# Designing a nanobody against NrdH-redoxin

The target is NrdH-redoxin: MSGESGTLVVYTTTHCSDCRLAKAVLAETGTPYRHVNLDESPEAAATVMALNGGYRSVPTLVFPDGRVLVEPSRRELLEALKTMQRGA

The starting nanobody, numbered sequentially along its chain, is: QVKLQESGGGLVQPGGSLRLSCASSVPVSSLNNIGWYRQAPGKQRELVAGIDDRVIIIYADSVKGRFTISRDDAKNTVFLQMNSLTTEDTAVYYCNAEAREGPYYANYWGQGTQVTVSS

Backbone model:
């Protein structure tokens, strides 16, 4: 269990329909998230490239526990969300 | 802080129409990933329609051809025109959007408006 309060971060670019669909899955499951647009942040773009072996891939989702999903399918994202829990 | 408020819900017979409005406390032009979601009793919330980047419009398959999302920047309002309603459209409808907060976008929800389609 993480000792810090954290929020899933979704990295996107402008005009990315796959990014919208990933965010829709988060909304549908009630999962809070922060959204960062790589076209608006060179620092975020560098972060994603470091995570992805130099590629500026979107959507990239970074979970509070450190897991990283790159361009996940709906099924992959739903499975990852099931293992993500908040203390109750 | 962004406030979104839905209105326009109500009771309507099958085949009828409703127009939902989502009023924003900030310019709608400053919002991103504007959308309508709905949640029927006992079901997961689902995306109904969304407008991204002014030109990307997404509809759930179940509403294509019947629902139209639009925005009016002068009125600070997002609309969902719902035609040919069926009982399966009964749900609470929520407005959702993202707003810039420093280096990221934060997500905001309205309180919801009930749509009931019943004979």
């Amino acid at each position: 269990m993480s000792g810090e309060s954290g929020t899933l971060v979704v990295y996107t670019t402008t005009h990315c329909s796959d990014c919208r669909l990933a965010k829709a899955v988060l909304a549908e499951t009630g999962t809070p998230y922060r959204h960062v647009n790589l076209d608006e942040s060179p620092e975020a773009a560098a972060t994603v490239m470091a995570l992805n072996g130099g590629y500026r891939s979107v959507p990239t989702l970074v979970f509070p526990d450190g897991r990283v999903l790159v361009e996940p399918s709906r099924r992959e994202l739903l499975e990852a969300l099931k293992t993500m829990q908040r203390g109750a | 802080q962004v406030k979104l408020q839905e209105s326009g819900g109500g009771l309507v017979q099958p085949g009828g129409s409703l127009r939902l409005s989502c009023a924003s406390s900030v310019p709608v032009s400053s919002l991103n990933n504007i959308g309508w979601y709905r949640q029927a009793p006992g079901k997961q919330r689902e995306l109904v329609a969304g407008i991204d980047d002014r030109v990307i419009i997404i509809y759930a398959d179940s509403v294509k051809g019947r629902f139209t999302i639009s925005r009016d920047d002068a009125k600070n309002t997002v609309f969902l025109q719902m035609n040919s309603l069926t009982t399966e459209d009964t749900a609470v409808y929520y407005c959702n959007a993202e707003a810039r907060e420093g280096p990221y976008y934060a997500n905001y929800w309205g309180q919801g408006t009930q749509v009931t389609v019943s004979s």

All structures and binding effects described here are computed predictions, and none comes from an experiment.

## The binding loops and the target's helix

What does Asn107Ile, in the nanobody's CDR3, do to binding? It is expected to reduce affinity, so the starting design stays. Asn107 both rests against the target's Tyr33 and hydrogen-bonds to it. Isoleucine keeps the packing, but its hydrocarbon side chain cannot form the bond. The likely problem is that a polar interaction is given up with no new contact in return.

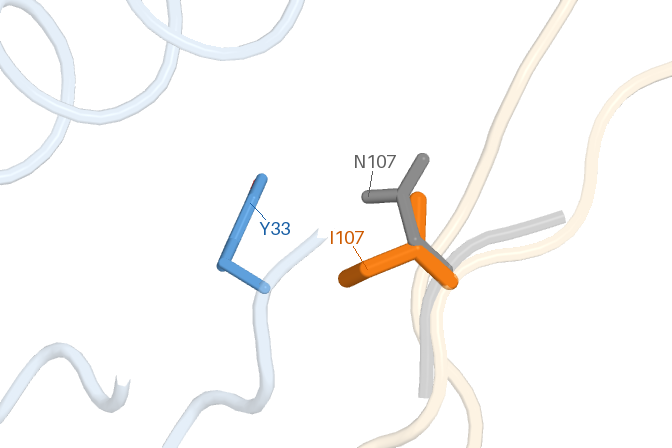
Asn107Ile beside the target's Tyr33, with the old side chain in gray, the new one in orange and the target in blue. These views use one predicted model apiece and draw its polar contacts as dashes; the text follows the consensus of the predictions, so the two can differ.

What about placing arginines in CDR1 and CDR3, with Asn33Arg/Tyr105Arg? Predicted affinity decreases sharply. The binder's Asn33 normally meets Arg20 and Lys23 on a target helix, while Tyr105 packs against and hydrogen-bonds to the target's His35 and Glu40. The variant cannot be placed reliably on the target, so its contacts are unknown. Charge repulsion at position 33 and the missing ring at 105 are both plausible causes.

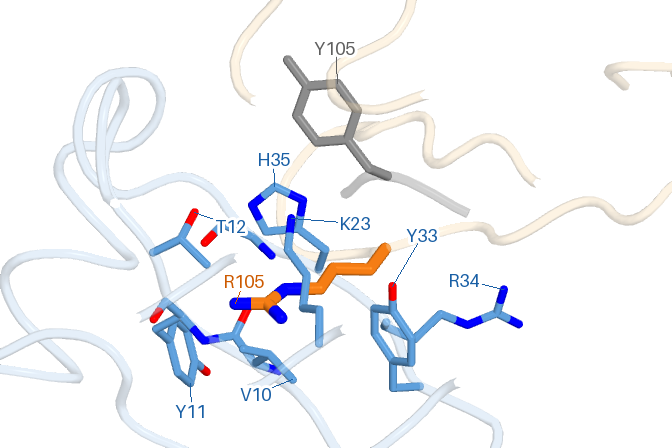
Tyr105Arg, laid onto the earlier design's pose, near target residues including Tyr33, Arg34, His35 and Val36.

How does Val55Ser, in CDR2, fare? This mutation is expected to reduce affinity. Val55 only grazes the target's His15, and serine finds no lasting partner. The neighbors change more: the binder's Asp53 loses its packing on His15 and its bond to that residue's backbone, and Glu98 loses its bond to the target's Tyr33. New contacts from the binder's Arg54 to His15, and from Ile56 to the target's Arg20, apparently do not compensate.

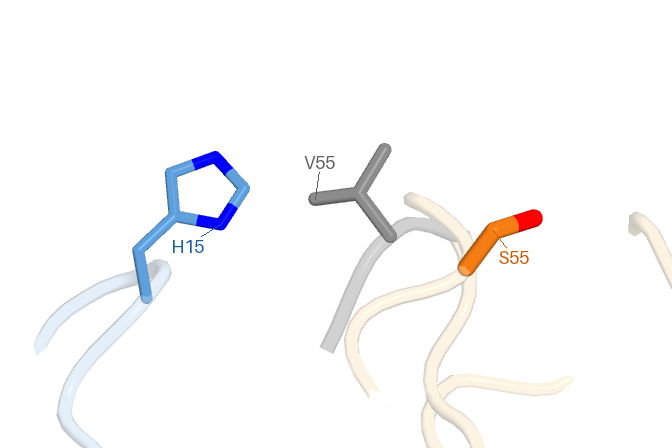
Val55Ser beside the target's His15.

What happens with Asn33Asp, in CDR1? Predicted affinity increases, and this becomes the best design so far. Aspartate is about the size of asparagine but carries a negative charge. It still lies against the target's Arg20, and the hydrogen bond to the target's Lys23 becomes a salt bridge. Matching the charge of this basic patch seems to outweigh the losses, which include the backbone hydrogen bond between this position and Arg20.

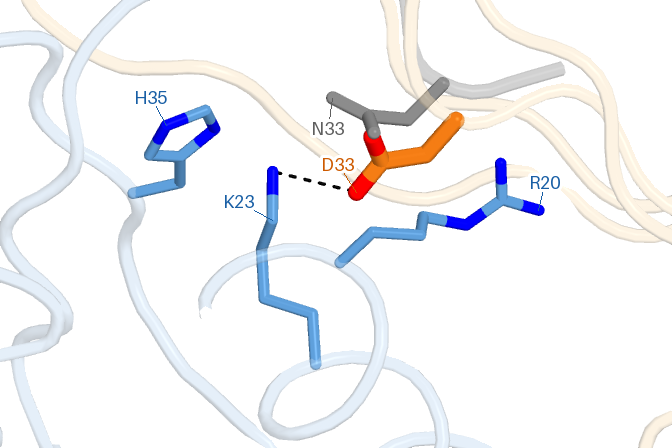
Asn33Asp with the target's Arg20, Lys23 and His35.

## CDR3 along the target's strand

With Asp33 in place, what comes of Glu98Ile/Tyr104Trp, both in CDR3? The pair is expected to reduce affinity greatly. Glu98 forms a salt bridge with the target's Lys23 and hydrogen-bonds to its Tyr33 and His35, while Tyr104 lies against the target's Arg34. No trustworthy model of the new complex emerges. Isoleucine can supply none of glutamate's polar interactions, which makes it a suspect, although this variant alone cannot divide the blame.

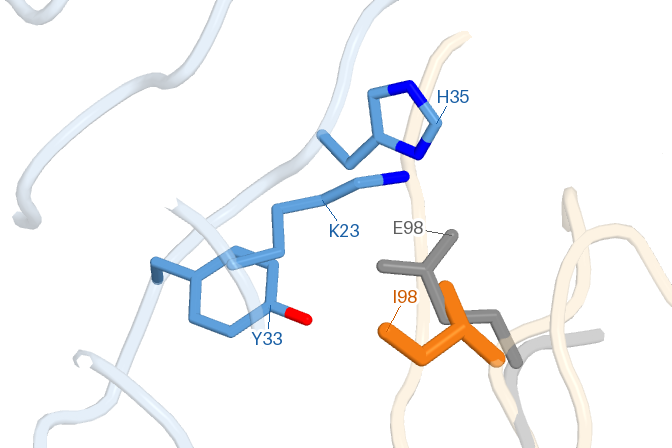
Glu98Ile, laid onto the earlier design's pose, with the target's Lys23, Tyr33 and His35.

And if the CDR3 pair is Tyr104Trp/Asn107Leu? This combination is expected to enhance affinity, and both mutations are carried forward. Trp104 keeps the contact with the target's Arg34, offering it a broader aromatic face. Asn107 only brushes the target's Tyr33 in the preceding design, whereas leucine packs against both Tyr33 and Ala27. The binder's Ile58 also gains contact with the target's Arg20 and Leu21. Fuller nonpolar packing is a reasonable explanation, though neither mutation is tested alone here.

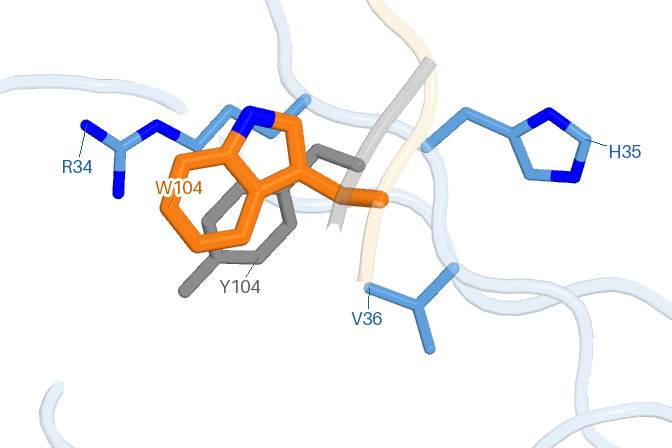
Tyr104Trp alongside the target's Arg34, His35 and Val36.

## Around the target's His15, Arg20 and Lys23

What follows from shortening side chains in CDR1 and CDR2, with Ile34Val/Ile58Ala? Predicted affinity is essentially unchanged, and the variant is not kept. Position 34 loses its backbone hydrogen bond to the target's Arg20, and position 58 no longer reaches Arg20 or Leu21. The binder's Ile56 also leaves the target's His15, while Ile57 moves against Arg20. That new contact may compensate, or the lost ones may contribute little.

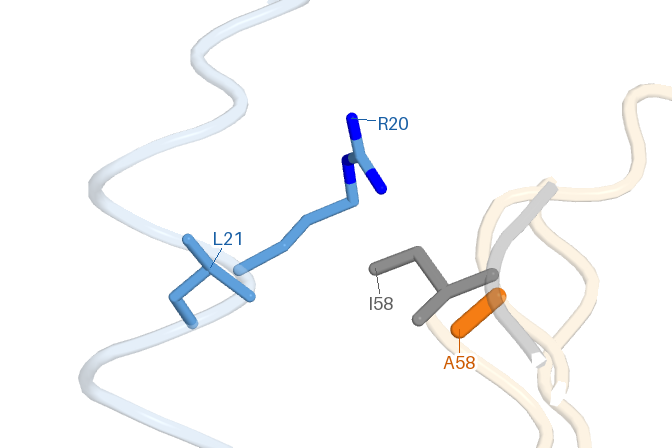
Ile58Ala near the target's Arg20 and Leu21.

What does Glu98Leu do on its own in CDR3? It brings a large decrease in predicted affinity. Leucine has roughly the bulk of glutamate, but no carboxylate to pair with the target's Lys23 or accept hydrogen bonds from its Tyr33 and His35. The variant has no dependable bound arrangement. Since both variants with a hydrophobic residue at 98 fare so poorly, this site appears to need its polar network.

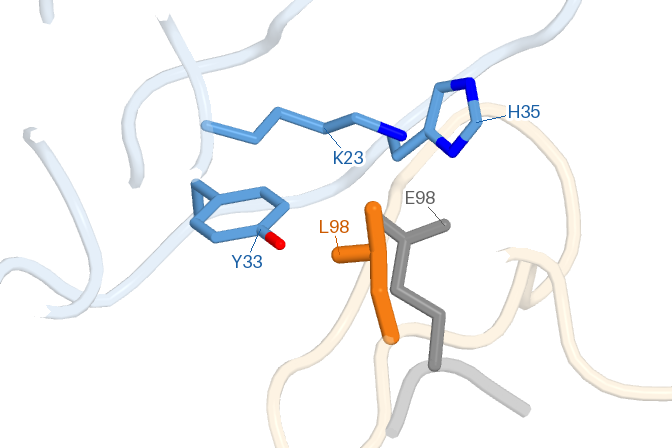
Glu98Leu, superimposed on the earlier design's pose, among the target's Lys23, Tyr33 and His35.

How about valines in CDR2 and CDR3, with Ile56Val/Ala106Val? Together they are expected to reduce affinity. Val56 touches the target's His15 and Ser17 just as isoleucine does, and position 106 makes no persistent contact either way. Elsewhere, the binder's Leu107 slips off the target's Ala27, and framework Gln44 loses a hydrogen bond to the backbone of the target's Glu28. A small shift in seating may be responsible, but the mutated residues' own contacts do not explain the result.

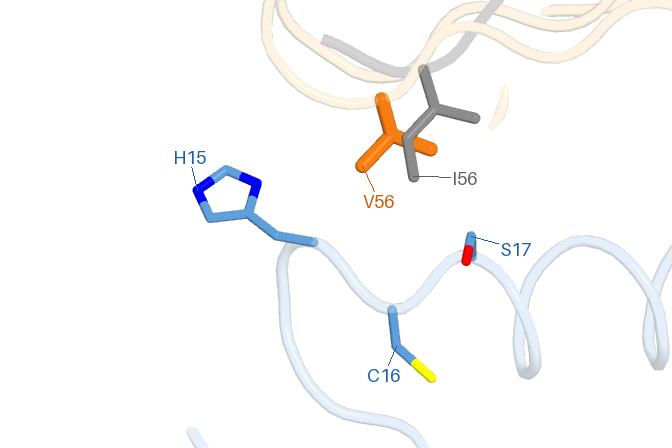
Ile56Val next to the target's His15, Cys16 and Ser17.

Where does Asp52Ala/Ile56Ser, within CDR2, lead? Predicted affinity increases, making this the best design so far. Asp52 has no stable target partner at this stage, whereas alanine packs against the target's Arg20. Ser56 gives up isoleucine's packing and only skims the target's His15 and Arg20.

Nearby, the binder's Asp53 now meets the target's Thr14 and bonds to the backbone of His15, and framework Arg45 settles against the target's Glu28. The binder's Asp33 and Ile34, meanwhile, let go of Arg20. Smaller side chains may let CDR2 sit more comfortably, but the credit belongs to the pair.

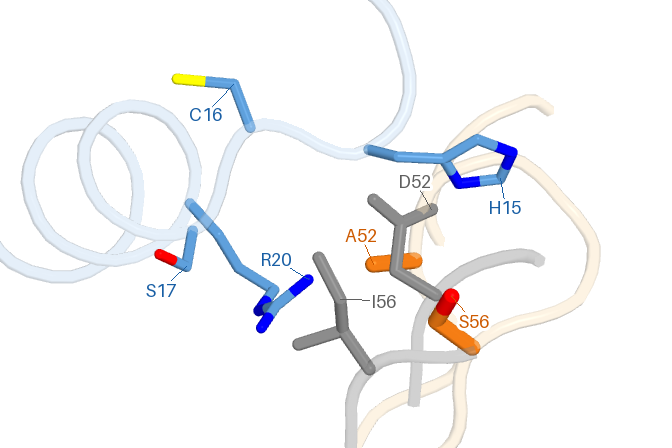
Asp52Ala/Ile56Ser with the target's His15, Cys16, Ser17 and Arg20.

## CDR3 from the target's Ala27 to Glu40

On this new background, what is the effect of Arg100Lys/Leu107Asn in CDR3? Predicted affinity falls steeply. Lysine preserves the salt bridge that Arg100 makes with the target's Glu40. Asparagine keeps the packing on the target's Tyr33 and adds a hydrogen bond, but loses leucine's contact with Ala27. The contacts therefore point toward position 107, although a cost from lysine cannot be excluded.

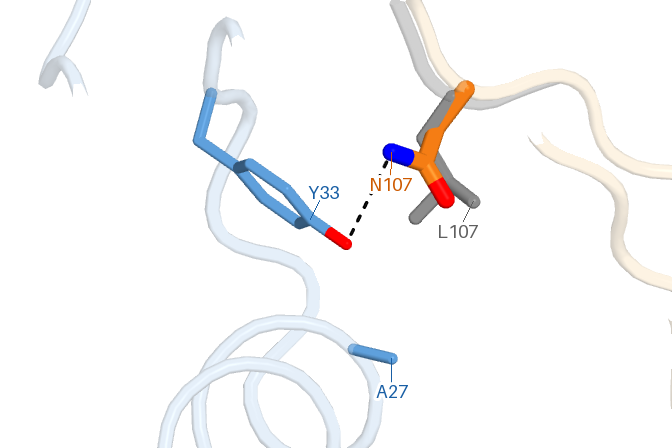
Leu107Asn with the target's Ala27 and Tyr33.

What about Leu107Val alone? It is expected to reduce affinity, so leucine stays. Valine is also hydrophobic and still meets the target's Tyr33, but it does not reach Ala27. Isoleucine, tried earlier, likewise touches only Tyr33. Both branch right next to the backbone, while leucine branches one carbon farther out, so shape and reach seem to matter more here than hydrophobicity alone.

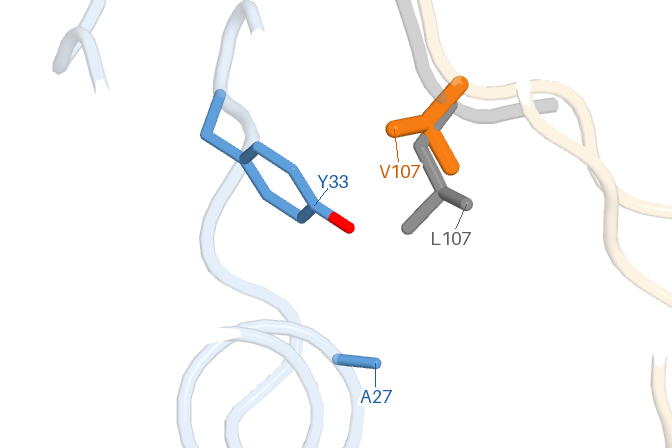
Leu107Val beside the target's Ala27 and Tyr33.

How does the design respond to Trp104Leu/Tyr105His, at neighboring CDR3 positions? The result is a large drop in predicted affinity. In the best design so far, Trp104 covers the target's Arg34, while Tyr105 pairs backbone to backbone with the target's His35, packs against His35 and Glu40, and hydrogen-bonds to Glu40. The variant's placement is too uncertain to interpret. Large aromatic rings may help hold CDR3 along the strand, though their separate contributions are unresolved.

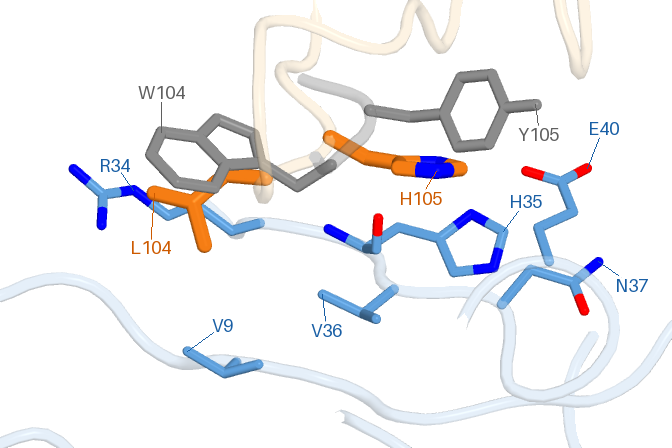
Trp104Leu/Tyr105His, laid onto the earlier design's pose, near target residues including Arg34, His35 and Glu40.

## CDR2 and CDR3 at the target's Arg20, Glu40 and Arg34

What does a much larger side chain do in CDR2, with Ala52Trp? Predicted affinity stays about the same, and alanine is retained. Tryptophan lies against the target's Arg20, as alanine does, and gains no other partner. The position apparently has room for bulk without rewarding it, so small size at 52 is unlikely by itself to explain the earlier CDR2 gain.

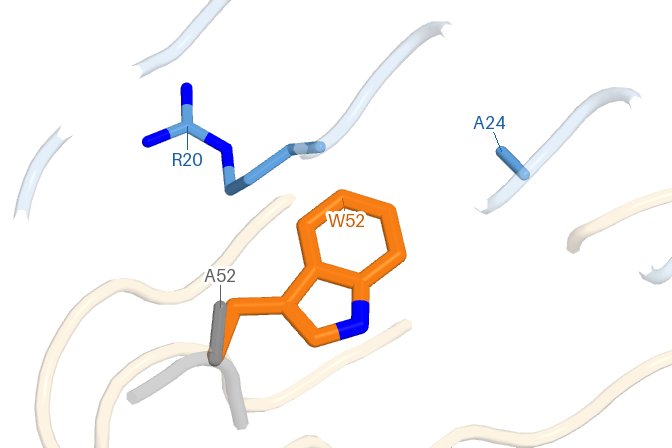
Ala52Trp near the target's Arg20 and Ala24.

What if CDR3 gives up a positive charge, through Arg100Asn? The mutation is expected to leave affinity about where it is, and it is not adopted. The salt bridge to the target's Glu40 disappears, and asparagine makes no regular contact in its place. Salt bridges can be worth little when water solvates the separated charges nearly as well, which may be the case here.

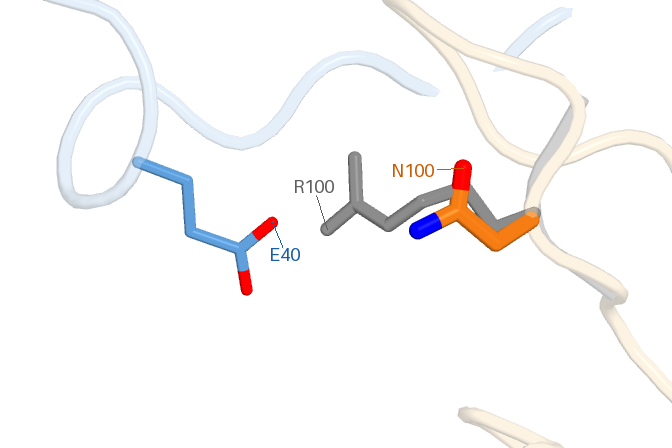
Arg100Asn and the target's Glu40.

And with a CDR2 mutation added, as Val55Thr/Arg100Asn? Again predicted affinity hardly moves, and the best design so far stands. The bridge to the target's Glu40 is lost as before, while Thr55 keeps valine's glancing contact with the target's His15. Threonine shares valine's branched shape, which serine lacks. That could explain their different outcomes, although they are tested in different backgrounds.

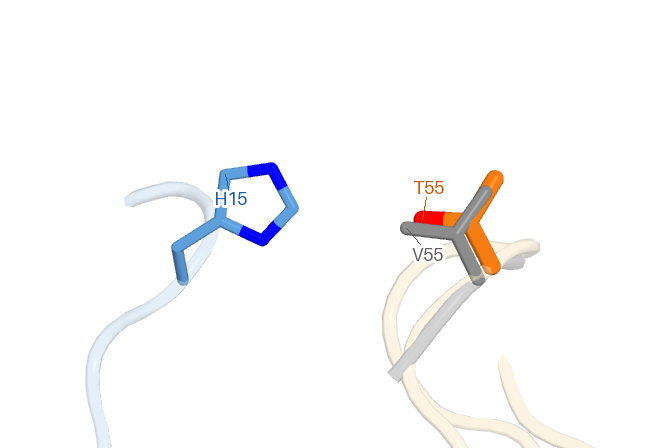
Val55Thr beside the target's His15.

What does adding a hydroxyl in CDR2 do, with Ala52Ser? No appreciable change in affinity is predicted, so alanine remains. Serine replaces packing against the target's Arg20 with a hydrogen bond, and the binder's Asp33 and Ile34 regain their contacts with that arginine, including a salt bridge from Asp33. These polar interactions may only just repay the cost of displacing water.

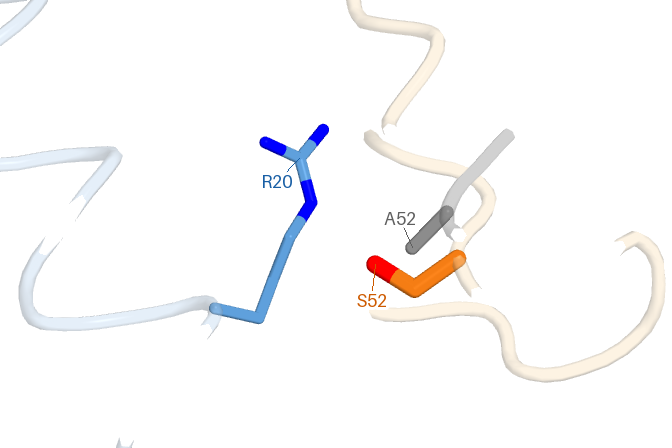
Ala52Ser beside the target's Arg20.

How does Trp104Phe/Leu107Asn fare in CDR3? It is expected to reduce affinity substantially. Phenylalanine still rests on the target's Arg34, while asparagine again trades packing on the target's Ala27 for a hydrogen bond to Tyr33. The smaller ring may contribute, but both variants that restore Asn107 suffer large losses. Together with the valine result, this suggests that leucine's reach to Ala27 matters.

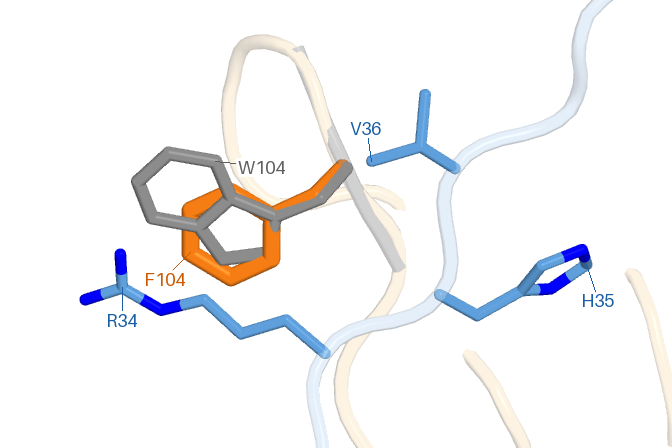
Trp104Phe alongside the target's Arg34, His35 and Val36.

## The whole interface

The best design overall carries Asn33Asp/Asp52Ala/Ile56Ser/Tyr104Trp/Asn107Leu. Its interface is modelled with confidence, and its predicted affinity is far higher than that of the starting nanobody.

Its sequence is: QVKLQESGGGLVQPGGSLRLSCASSVPVSSLNDIGWYRQAPGKQRELVAGIADRVSIIYADSVKGRFTISRDDAKNTVFLQMNSLTTEDTAVYYCNAEAREGPWYALYWGQGTQVTVSS

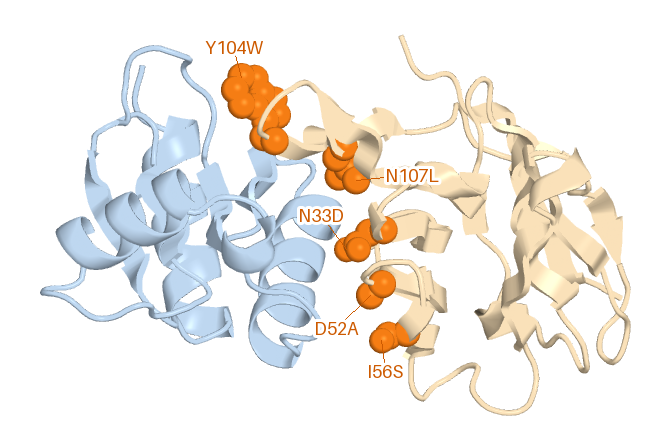
The final complex, with the target in pale blue, the binder in pale orange and the side chains that differ from the start as orange spheres.

So what does NrdH-redoxin want from a binder? The predictions favor acidic side chains around its Lys23: aspartate at binder position 33, and glutamate at 98, which also bonds to the target's Tyr33 and His35. Along the target's strand they favor large aromatics, Trp104 and Tyr105, although that evidence comes from paired mutations. At 107 they favor leucine, spanning the target's Ala27 and Tyr33. Framework residues Tyr37, Arg45, Leu47 and Trp109 meet the target around Ala27 and Glu28, but their preferences are untested.

In CDR2, the predictions favor Ala52 together with Ser56, with Asp53 against the target's Thr14 and His15. Position 52 also accepts serine or tryptophan, and in CDR3 the salt bridge from Arg100 appears dispensable. They disfavor a hydrophobic replacement for Glu98, serine at 55, arginines at 33 and 105 together, valines at 56 and 106 together, and side chains at 107 that fall short of the target's Ala27.